# Nanobody replacements against a stress-response A/B barrel protein

The target was a stress-response A/B barrel domain-containing protein.

Target sequence: MIRHILLIKFKDSSPASEINKLKGLFESMPEKVEGVQSVEWGINDSPEGKNKDYTHSVLMTFKDEVGRQNYLPHVEHDALKEVFRPLLEDIVVFDYTF

Starting nanobody, numbered sequentially rather than by an antibody scheme: QVQLQESGGGLVQPGGSLRLSCAASGFTDENDPDSWVRQAPGEGREWVSAIKLRDGSTYYADSVKGRFTIARDNVKNTLYLLMDSLKSDDTAVYYCARLVYYASDIDGDMIWGQGTQVTVSS

Predicted complex (target, then binder):
């Protein structure tokens, strides 16, 4: 399996309604894209204050490399990025296979 | 800065073979996957095959597995797709693609070539 982890810093101007729309798009990926096994959306609640202004997370799991390769060029991924990019101040992307 | 140019498409009968080539130029991360994607008329993009540059592992969509072979010539910086046992359903524009990251910390993008037409008809 492949873990795909996003840590997200949104622009201060990003509307909450658009962030919620993005959440729905991420959560819909397992149903729309073969090989996407699961998606988890999270909001930082760590009391340690080490999040460096990254406030939101996405944890996506691919079944295998074929699943990830299918996702990358997928039209649903393109549609998600159209909503995501205007909201985005910064992102950390970290993938690993387990 | 990365530029991709596909070639080798054409008209072929069912059961025939073609070899597609993709010339790549510019600086790329050696860890980036190299891939082929296709688009039939009126359809969305369909991922076809990928090769991981770091370890040479190859991956195929179920629709082409056993018929297509992806290969890379690191000396020429050229990506190939060898297509055997072609079917009418393989008719599409074929693109080579790479995932690239820009220095601005923006999310990664797929860079596409201009495409080469493959037509399989009797």
């Amino acid at each position: 399996m492949i873990r795909h982890i996003l840590l997200i810093k949104f622009k201060d101007s990003s509307p909450a309604s658009e962030i919620n729309k993005l959440k729905g798009l991420f959560e819909s990926m397992p149903e729309k894209v073969e090989g996407v096994q699961s998606v988890e959306w999270g909001i930082n609640d760590s009391p340690e204050g080490k999040n460096k202004d990254y406030t939101h997370s996405v944890l996506m799991t691919f079944k295998d490399e074929v699943g990830r390769q299918n996702y990358l060029p997928h039209v649903e991924h393109d549609a998600l990025k159209e909503v995501f990019r205007p909201l985005l101040e910064d992102i950390v992307v970290f993938d690993y296979t387990f | 800065q990365v530029q991709l140019q596909e070639s080798g498409g054409g008209l072929v009968q069912p059961g025939g073979s073609l070899r597609l080539s993709c010339a790549a130029s510019g600086f790329t991360d050696e860890n980036d996957p190299d891939s082929w994607v296709r688009q039939a008329p009126g359809e969305g993009r369909e991922w076809v095959s990928a090769i991981k540059l770091r370890d040479g592992s190859t991956y195929y969509a179920d629709s082409v597995k056993g018929r297509f072979t992806i290969a890379r010539d690191n000396v020429k910086n050229t990506l190939y797709l060898l297509m055997d046992s072609l079917k009418s359903d393989d008719t599409a524009v074929y693109y080579c693609a790479r995932l690239v990251y820009y220095a601005s910390d923006i999310d990664g993008d797929m860079i596409w070539g201009q495409g080469t037409q493959v037509t399989v008809s009797s």

All structures and effects on binding described here came from computational prediction, not laboratory measurement.

## Trial 1: serine in place of Gly108

The binder's Gly108, in CDR3, only grazed the target's Lys81. Following its replacement with serine, the target was predicted to be bound about as well as by the starting design, which remained the current lead. Ser108 made a backbone hydrogen bond to Lys81, apparently to little effect.

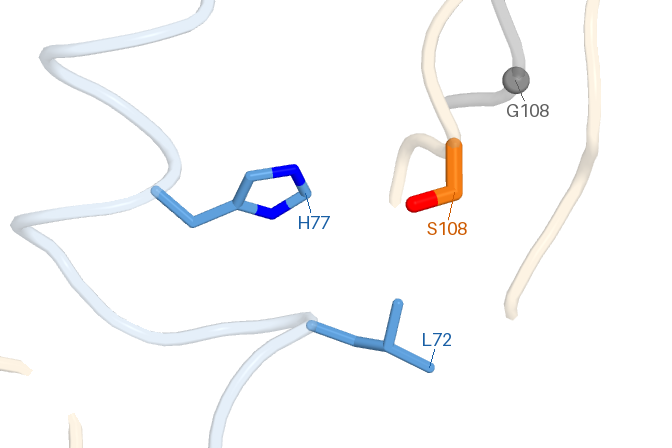
Serine (orange) in place of the binder's Gly108 (gray), with target residues Leu72 and His77 in blue. Each close-up shows one of several predicted models, with close polar atoms joined by dashes; the discussion ignores those that don't recur across predictions.

## Trial 2: proline in place of Asp105, lysine in place of Asp109

In CDR3, Asp105 brushed the target's Ile91, and Asp109 formed a salt bridge with its Arg85. The variant with proline and lysine seemed, in the model, to bind less strongly than the current lead and was dropped. It could not be placed reliably on the target. Lysine may have repelled Arg85, or proline may have constrained the loop; the trial did not separate them.

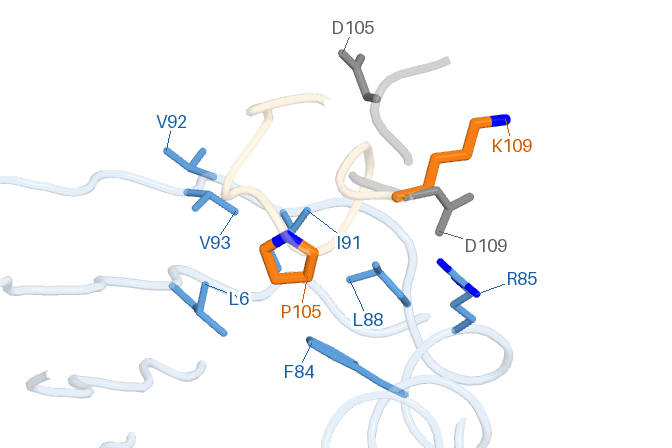
Proline and lysine in place of Asp105 and Asp109, overlaid on the earlier pose, with target residues including Arg85 and Ile91.

## Trial 3: serine in place of Ala50, leucine in place of Lys52

In CDR2, Ala50 rested against the target's Gln69. Lys52 lay against the target's Glu65 and formed a salt bridge with it, but also sat near the target's positively charged Arg68. Serine and leucine on the binder sent predicted binding up, and this variant became the current lead.

Ser50 added a hydrogen bond to Gln69, and Leu52 kept the packing against Glu65. Elsewhere, the binder's Arg45 and Met110 gained contacts with the target's Val75 and Pro73, respectively. The new hydrogen bond, relief of the repulsion from Arg68, or both may have outweighed the lost salt bridge.

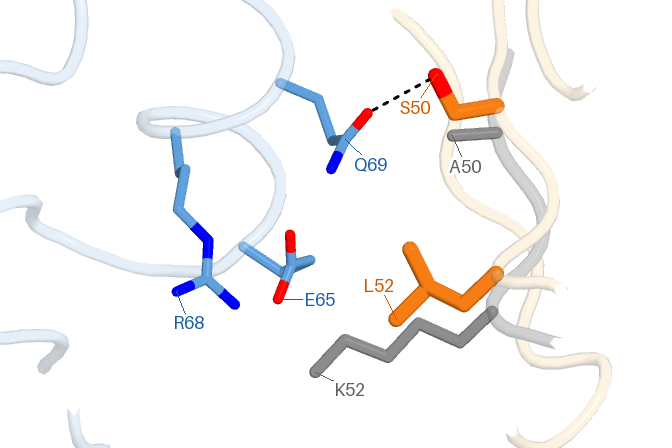
Serine and leucine in place of Ala50 and Lys52, with the target's Glu65, Arg68 and Gln69.

## Trial 4: glutamate in place of Ser50, histidine in place of Leu99

The binder's Ser50 was hydrogen-bonded to the target's Gln69, while Leu99 in CDR3 lay against the target's Leu72 and Pro73. The glutamate and histidine replacements severely compromised predicted affinity and were not kept. No dependable binding geometry emerged. Glutamate may have been too large and charged for the space beside Gln69, and histidine too polar for its neighbours.

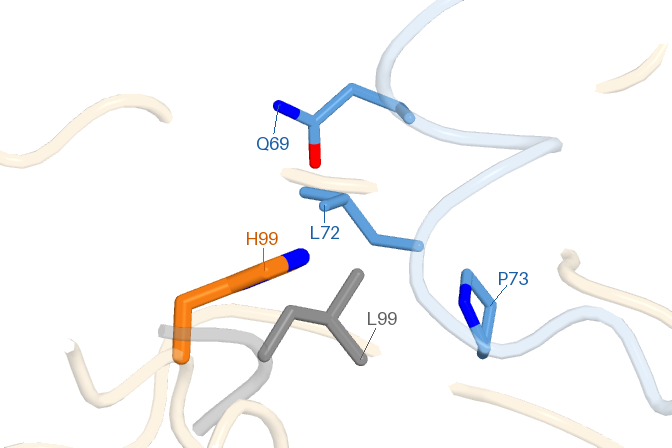
Histidine in place of Leu99, overlaid on the earlier pose, with the target's Gln69, Leu72 and Pro73.

## Trial 5: histidine in place of Tyr59

Tyr59 in CDR2 lay across the target's Glu65 and Val66. Following its replacement with histidine, the target was predicted to be bound worse than by the current lead, so tyrosine stayed. His59 touched Glu65 but not Val66, and the binder's Arg45 and Trp47 lost their respective packing against the target's Val75 and Pro73. The smaller, more polar ring probably covered this helical surface less well.

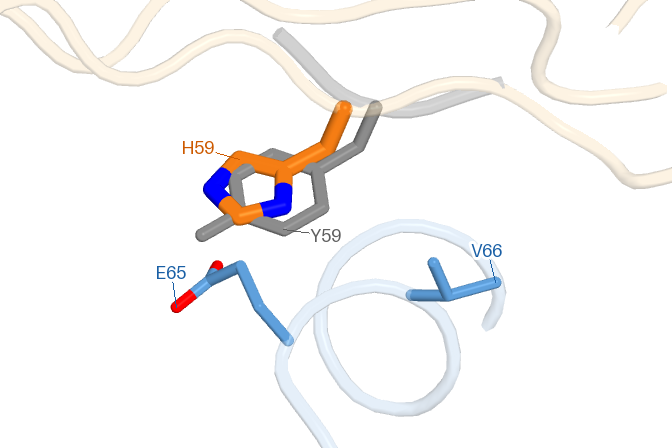
Histidine in place of Tyr59, with the target's Glu65 and Val66.

## Trial 6: leucine in place of Ser50, tryptophan in place of Asp109

The binder's Ser50 and Asp109 made a hydrogen bond to the target's Gln69 and a salt bridge with its Arg85, respectively. The modelled variant with leucine and tryptophan seemed to bind far less strongly than the current lead and was discarded. Its position on the target was uncertain. Neither bulky side chain could reproduce the original polar interaction, so either might have been responsible.

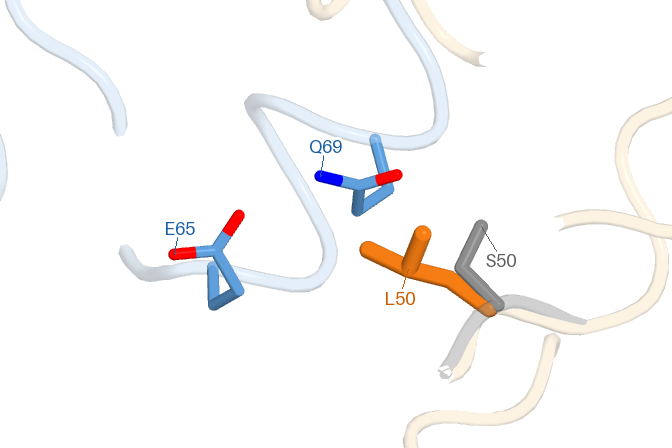
Leucine in place of Ser50, overlaid on the earlier pose, with the target's Glu65 and Gln69.

## Trial 7: glutamate in place of Ser35, tyrosine in place of Leu99

Ser35 in CDR1 lightly touched the target's Gln69, and the binder's Leu99 met the target's Leu72 and Pro73. With glutamate and tyrosine on the binder, predicted binding was sharply down, and the current lead stood. There was no trustworthy complex to inspect. Both replacements added bulk and one added charge, but neither could be blamed alone.

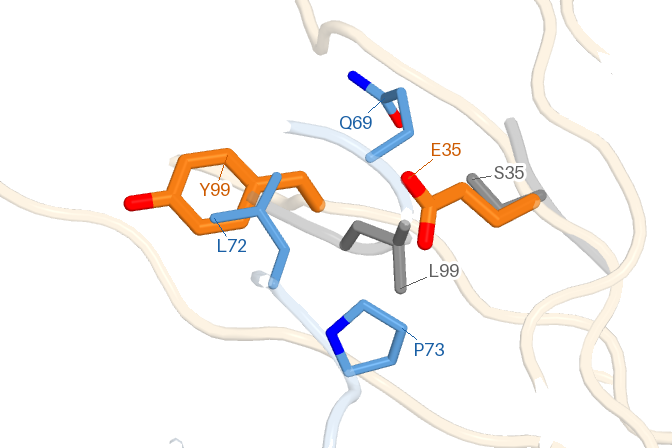
Glutamate and tyrosine in place of Ser35 and Leu99, overlaid on the earlier pose, with the target's Gln69, Leu72 and Pro73.

## Trial 8: aspartate in place of Tyr59

The ring of the binder's Tyr59 covered the target's Glu65 and Val66. The aspartate replacement greatly weakened predicted affinity and was rejected. The model found no convincing placement. Aspartate probably gave up the ring's packing while bringing a negative charge close to Glu65.

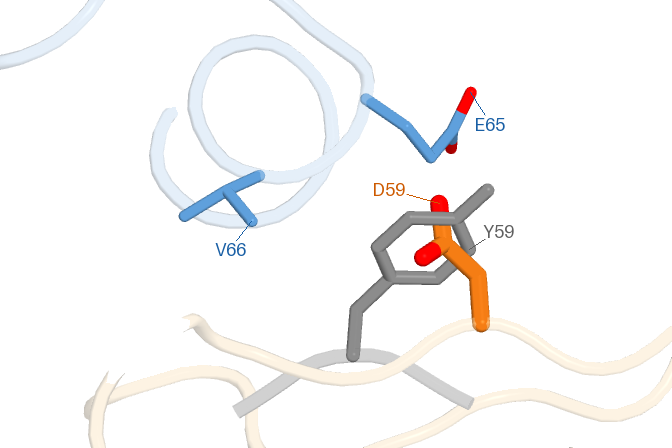
Aspartate in place of Tyr59, with the target's Glu65 and Val66.

## Trial 9: lysine in place of Leu52, tyrosine in place of Leu99

The binder's Leu52 touched the target's Glu65, and its Leu99 touched the target's Leu72 and Pro73. Following the return to lysine and the introduction of tyrosine, predicted binding was worse than for the current lead, and neither was kept.

The binder shifted. Lys52 regained both its salt bridge with Glu65 and its proximity to the target's Arg68, while Tyr99 packed only against Leu72. The binder's Asp109 gained a salt bridge with the target's Lys81, but its Arg45 lost contact with the target's Val75. Renewed repulsion was a plausible cause, though it was not isolated.

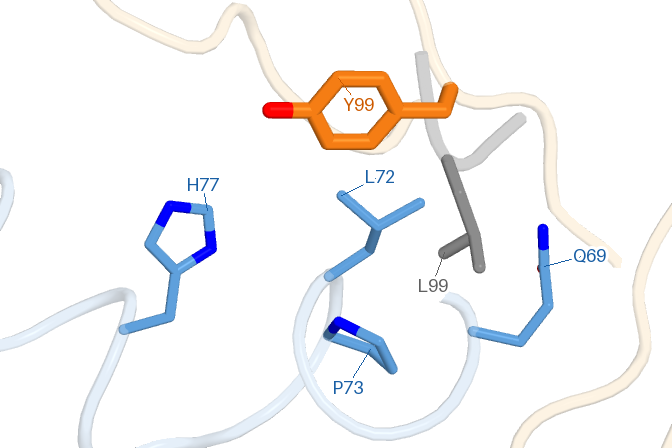
Tyrosine in place of Leu99, with the target's Gln69, Leu72, Pro73 and His77.

## Trial 10: lysine in place of Tyr59

The binder's Tyr59 rested on the target's acidic Glu65 and nonpolar Val66. The lysine variant seemed, by prediction, to bind far less strongly than the current lead and was set aside. It had no well-defined position on the target. A charge complementary to Glu65 was apparently no substitute for a broad aromatic ring.

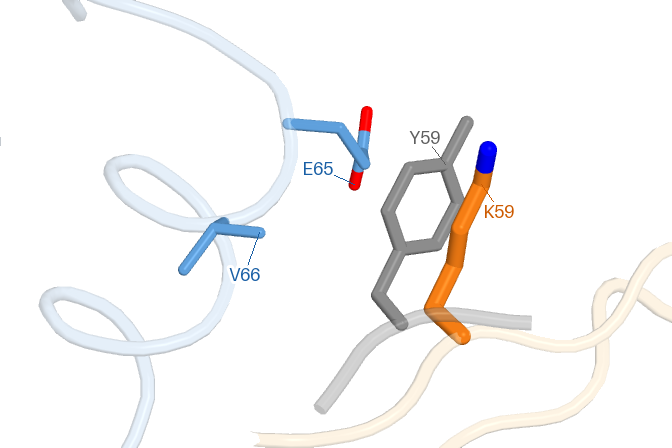
Lysine in place of Tyr59, with the target's Glu65 and Val66.

## Trial 11: arginine in place of Tyr59, glutamine in place of Gly108

The binder's Tyr59 contacted the target's Glu65 and Val66, whereas its Gly108 had no consistent partner in the current lead. Arginine and glutamine on the binder sent predicted binding far down, and both were dropped. The complex was too uncertain to interpret. Loss of the ring would fit the other results at position 59, although glutamine may have contributed.

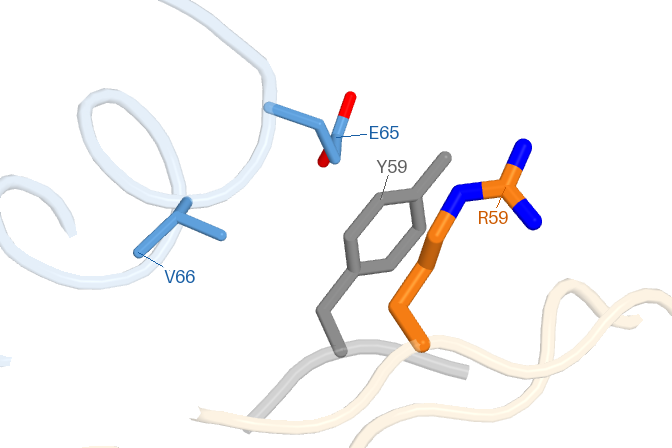
Arginine in place of Tyr59, with the target's Glu65 and Val66.

## Trial 12: isoleucine in place of Leu99

The binder's Leu99 sat against the target's Leu72 and Pro73. The isoleucine replacement left predicted affinity about the same, and the current lead was retained. Ile99 kept only the Leu72 contact, suggesting that reaching Pro73 from this position was dispensable.

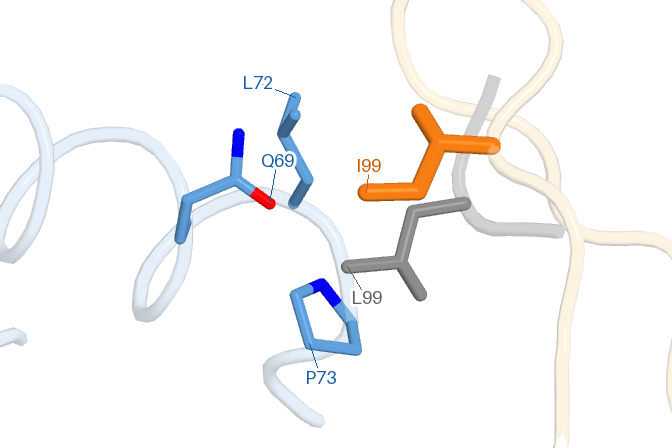
Isoleucine in place of Leu99, with the target's Gln69, Leu72 and Pro73.

## Trial 13: serine in place of Pro33

Pro33 in CDR1 had no persistent contact with the target. Following its replacement with serine, the target was predicted to be bound better, and this variant became the current lead.

Ser33 itself only grazed the target's Gln69, but the binder settled differently. Asp107 in CDR3 gained hydrogen bonds to the target's His4 and His77 and packed against the latter. The binder's Leu52 and Leu99 lost their respective packing against the target's Glu65 and Pro73. The benefit was probably indirect, with removal of a rigid proline allowing the loops to adjust.

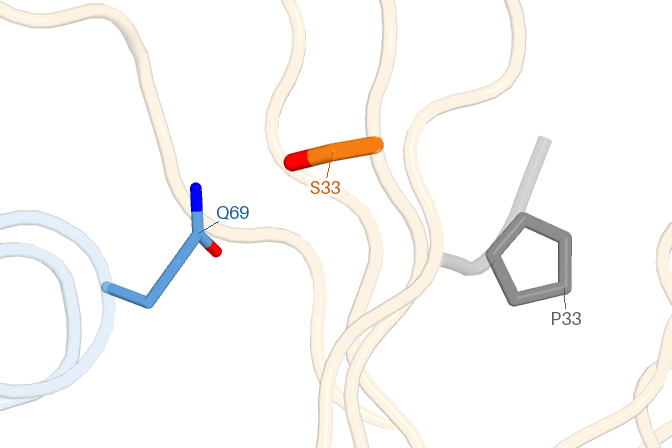
Serine in place of Pro33, with the old binder overlaid on the new pose beside the target's Gln69.

## Trial 14: leucine in place of Met110

Met110 in CDR3 spanned the target's Leu72 and Pro73. The modelled leucine variant seemed to bind about as strongly as the current lead, so methionine stayed. Leu110 touched only Pro73, but a nonpolar side chain of similar size apparently sufficed.

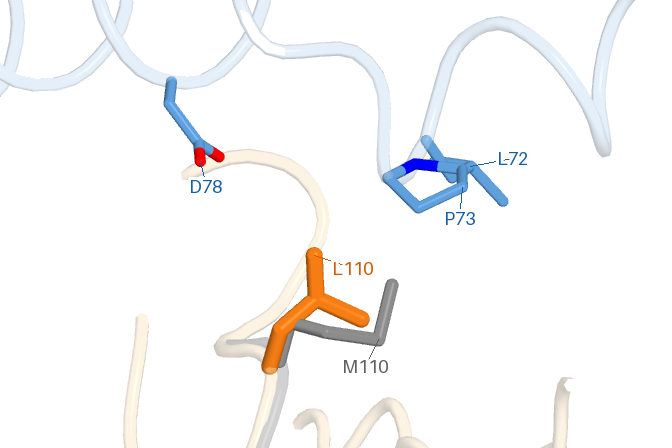
Leucine in place of Met110, with the target's Leu72, Pro73 and Asp78.

## Trial 15: tyrosine in place of Leu99

By this point, the binder's Leu99 packed only against the target's Leu72. With tyrosine on the binder, predicted binding was up, and the variant became the current lead.

Tyr99 kept the Leu72 contact, and the binder's Ser33 gained a hydrogen bond to the target's Gln69. The target's Arg85 exchanged a salt bridge with the binder's Asp105 for one with Asp107, and gained a backbone hydrogen bond with Gly108. The binder's Ile106 lost contact with the target's Lys81 and Phe84. The larger ring may have reseated CDR3. Tyrosine had fared poorly in trials 7 and 9, but there it came with other replacements and with Pro33 still present, so its value likely depended on context.

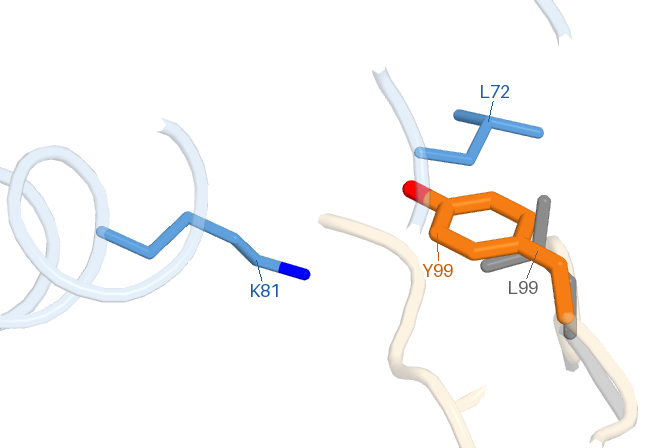
Tyrosine in place of Leu99, with the target's Leu72 and Lys81.

## Trial 16: leucine in place of Ser50, valine in place of Tyr99

The binder's Ser50 was hydrogen-bonded to the target's Gln69, and its Tyr99 leaned on the target's Leu72. The leucine and valine replacements severely compromised predicted affinity and were discarded. No reliable arrangement was found. Every variant with a larger residue at position 50 had fared similarly, suggesting crowding, although each carried a second replacement.

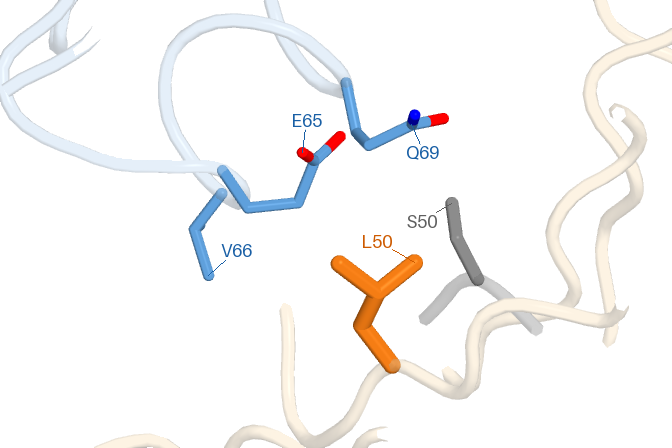
Leucine in place of Ser50, with the target's Glu65, Val66 and Gln69.

## Trial 17: glutamine in place of Ser33, proline in place of Leu52

The binder's Ser33 made a hydrogen bond to the target's Gln69, while its Leu52 skimmed that residue and the target's Glu65. Following replacement with glutamine and proline, predicted binding was worse, and the current lead was unchanged.

Gln33 kept the hydrogen bond, and Pro52 brushed Gln69. The binder's Tyr59 and Ile106 even gained contacts with the target's Gln69 and Asp90, respectively. These contacts did not explain the decline; proline may have strained CDR2.

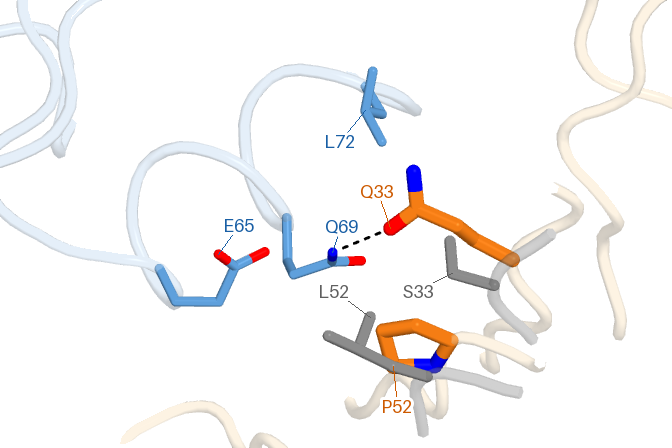
Glutamine and proline in place of Ser33 and Leu52, with the target's Glu65, Gln69 and Leu72.

## Trial 18: proline in place of Ser33, alanine in place of Ser50

Both binder serines were hydrogen-bonded to the target's Gln69. The variant restoring the original proline and alanine seemed, in the model, to bind far less strongly than the current lead, so the serines stayed. Pro33 and Ala50 both packed against Gln69, but neither side chain could hydrogen-bond to it. This suggested that its amide needed polar partners, although the share of each position was unresolved.

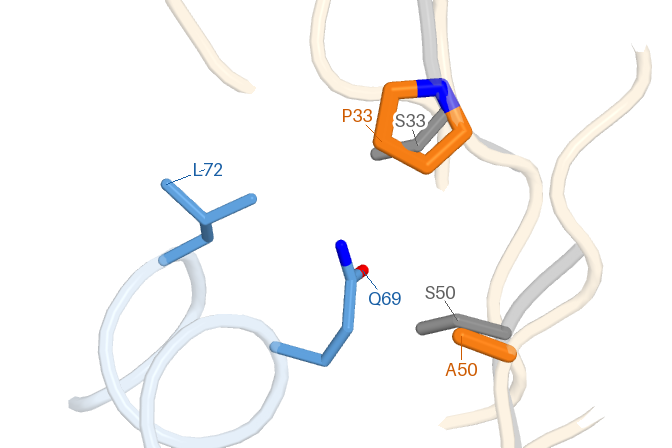
Proline and alanine in place of Ser33 and Ser50, with the target's Gln69 and Leu72.

## Trial 19: tyrosine in place of Met110

The binder's Met110 lay over the target's Leu72 and Pro73. Tyrosine on the binder sent predicted binding steeply down and was not kept. Tyr110 touched the same two residues, but three polar links disappeared: those from the binder's Ser33, Asp107 and Gly108 to the target's Gln69, Arg85 and Lys81, respectively. Since leucine had been tolerated earlier, the bulky, rigid ring probably displaced its neighbours.

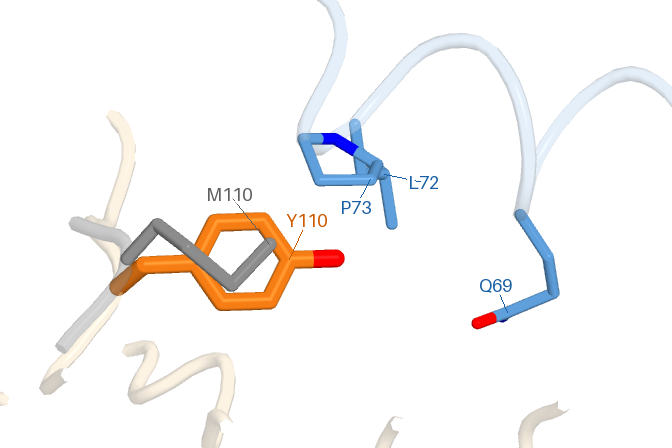
Tyrosine in place of Met110, with the target's Gln69, Leu72 and Pro73.

## The final design

The best design came from trial 15 and carried serine in place of Pro33 and of Ala50, leucine in place of Lys52, and tyrosine in place of Leu99. It was predicted to bind far better than the starting nanobody, and its interface was modelled with confidence.

Final sequence: QVQLQESGGGLVQPGGSLRLSCAASGFTDENDSDSWVRQAPGEGREWVSSILLRDGSTYYADSVKGRFTIARDNVKNTLYLLMDSLKSDDTAVYYCARYVYYASDIDGDMIWGQGTQVTVSS

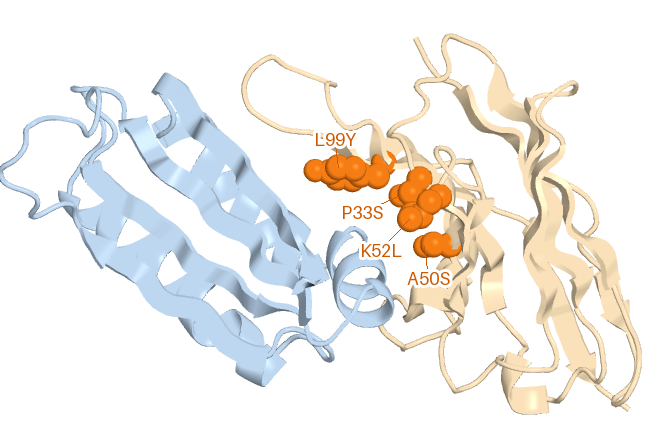
The whole final complex, with the target pale blue, the binder pale orange and the side chains that differ from the start as orange spheres.

## What this target wanted from a binder

The predictions favored small hydrogen-bonding side chains at binder positions 33 and 50, where two serines shared the target's Gln69. They favored tyrosine at position 59, over the target's Glu65 and Val66. Leucine at position 52 did better than lysine or proline, though it was never changed alone.

The target's Leu72 and Pro73 called for nonpolar cover, supplied by the binder's Tyr99 and Met110, with leucine tolerated at 110. Framework residues Val37, Trp47 and Trp112 also met Pro73, and Trp47 extended over the target's Val66, Gln69 and Asn70. The binder's Arg45 paired with the target's Asp78, while its Asp107 and Asp109 paired with the target's Arg85. Nearby, the binder's Gly108 made backbone hydrogen bonds to the target's Lys81 and Arg85, and its Ile106 touched the target's Leu88. The framework residues, Ile106 and Asp107 were never varied, so their importance rested on modelled contacts alone.

The predictions argued against either charge or a smaller ring at binder position 59, a bulky aromatic at 110, and removing both serines beside Gln69. On the weaker evidence of paired replacements, they also disfavored larger residues at 50, glutamate at 35, histidine or valine at 99, proline at 52 or 105, and giving up the acid at 109.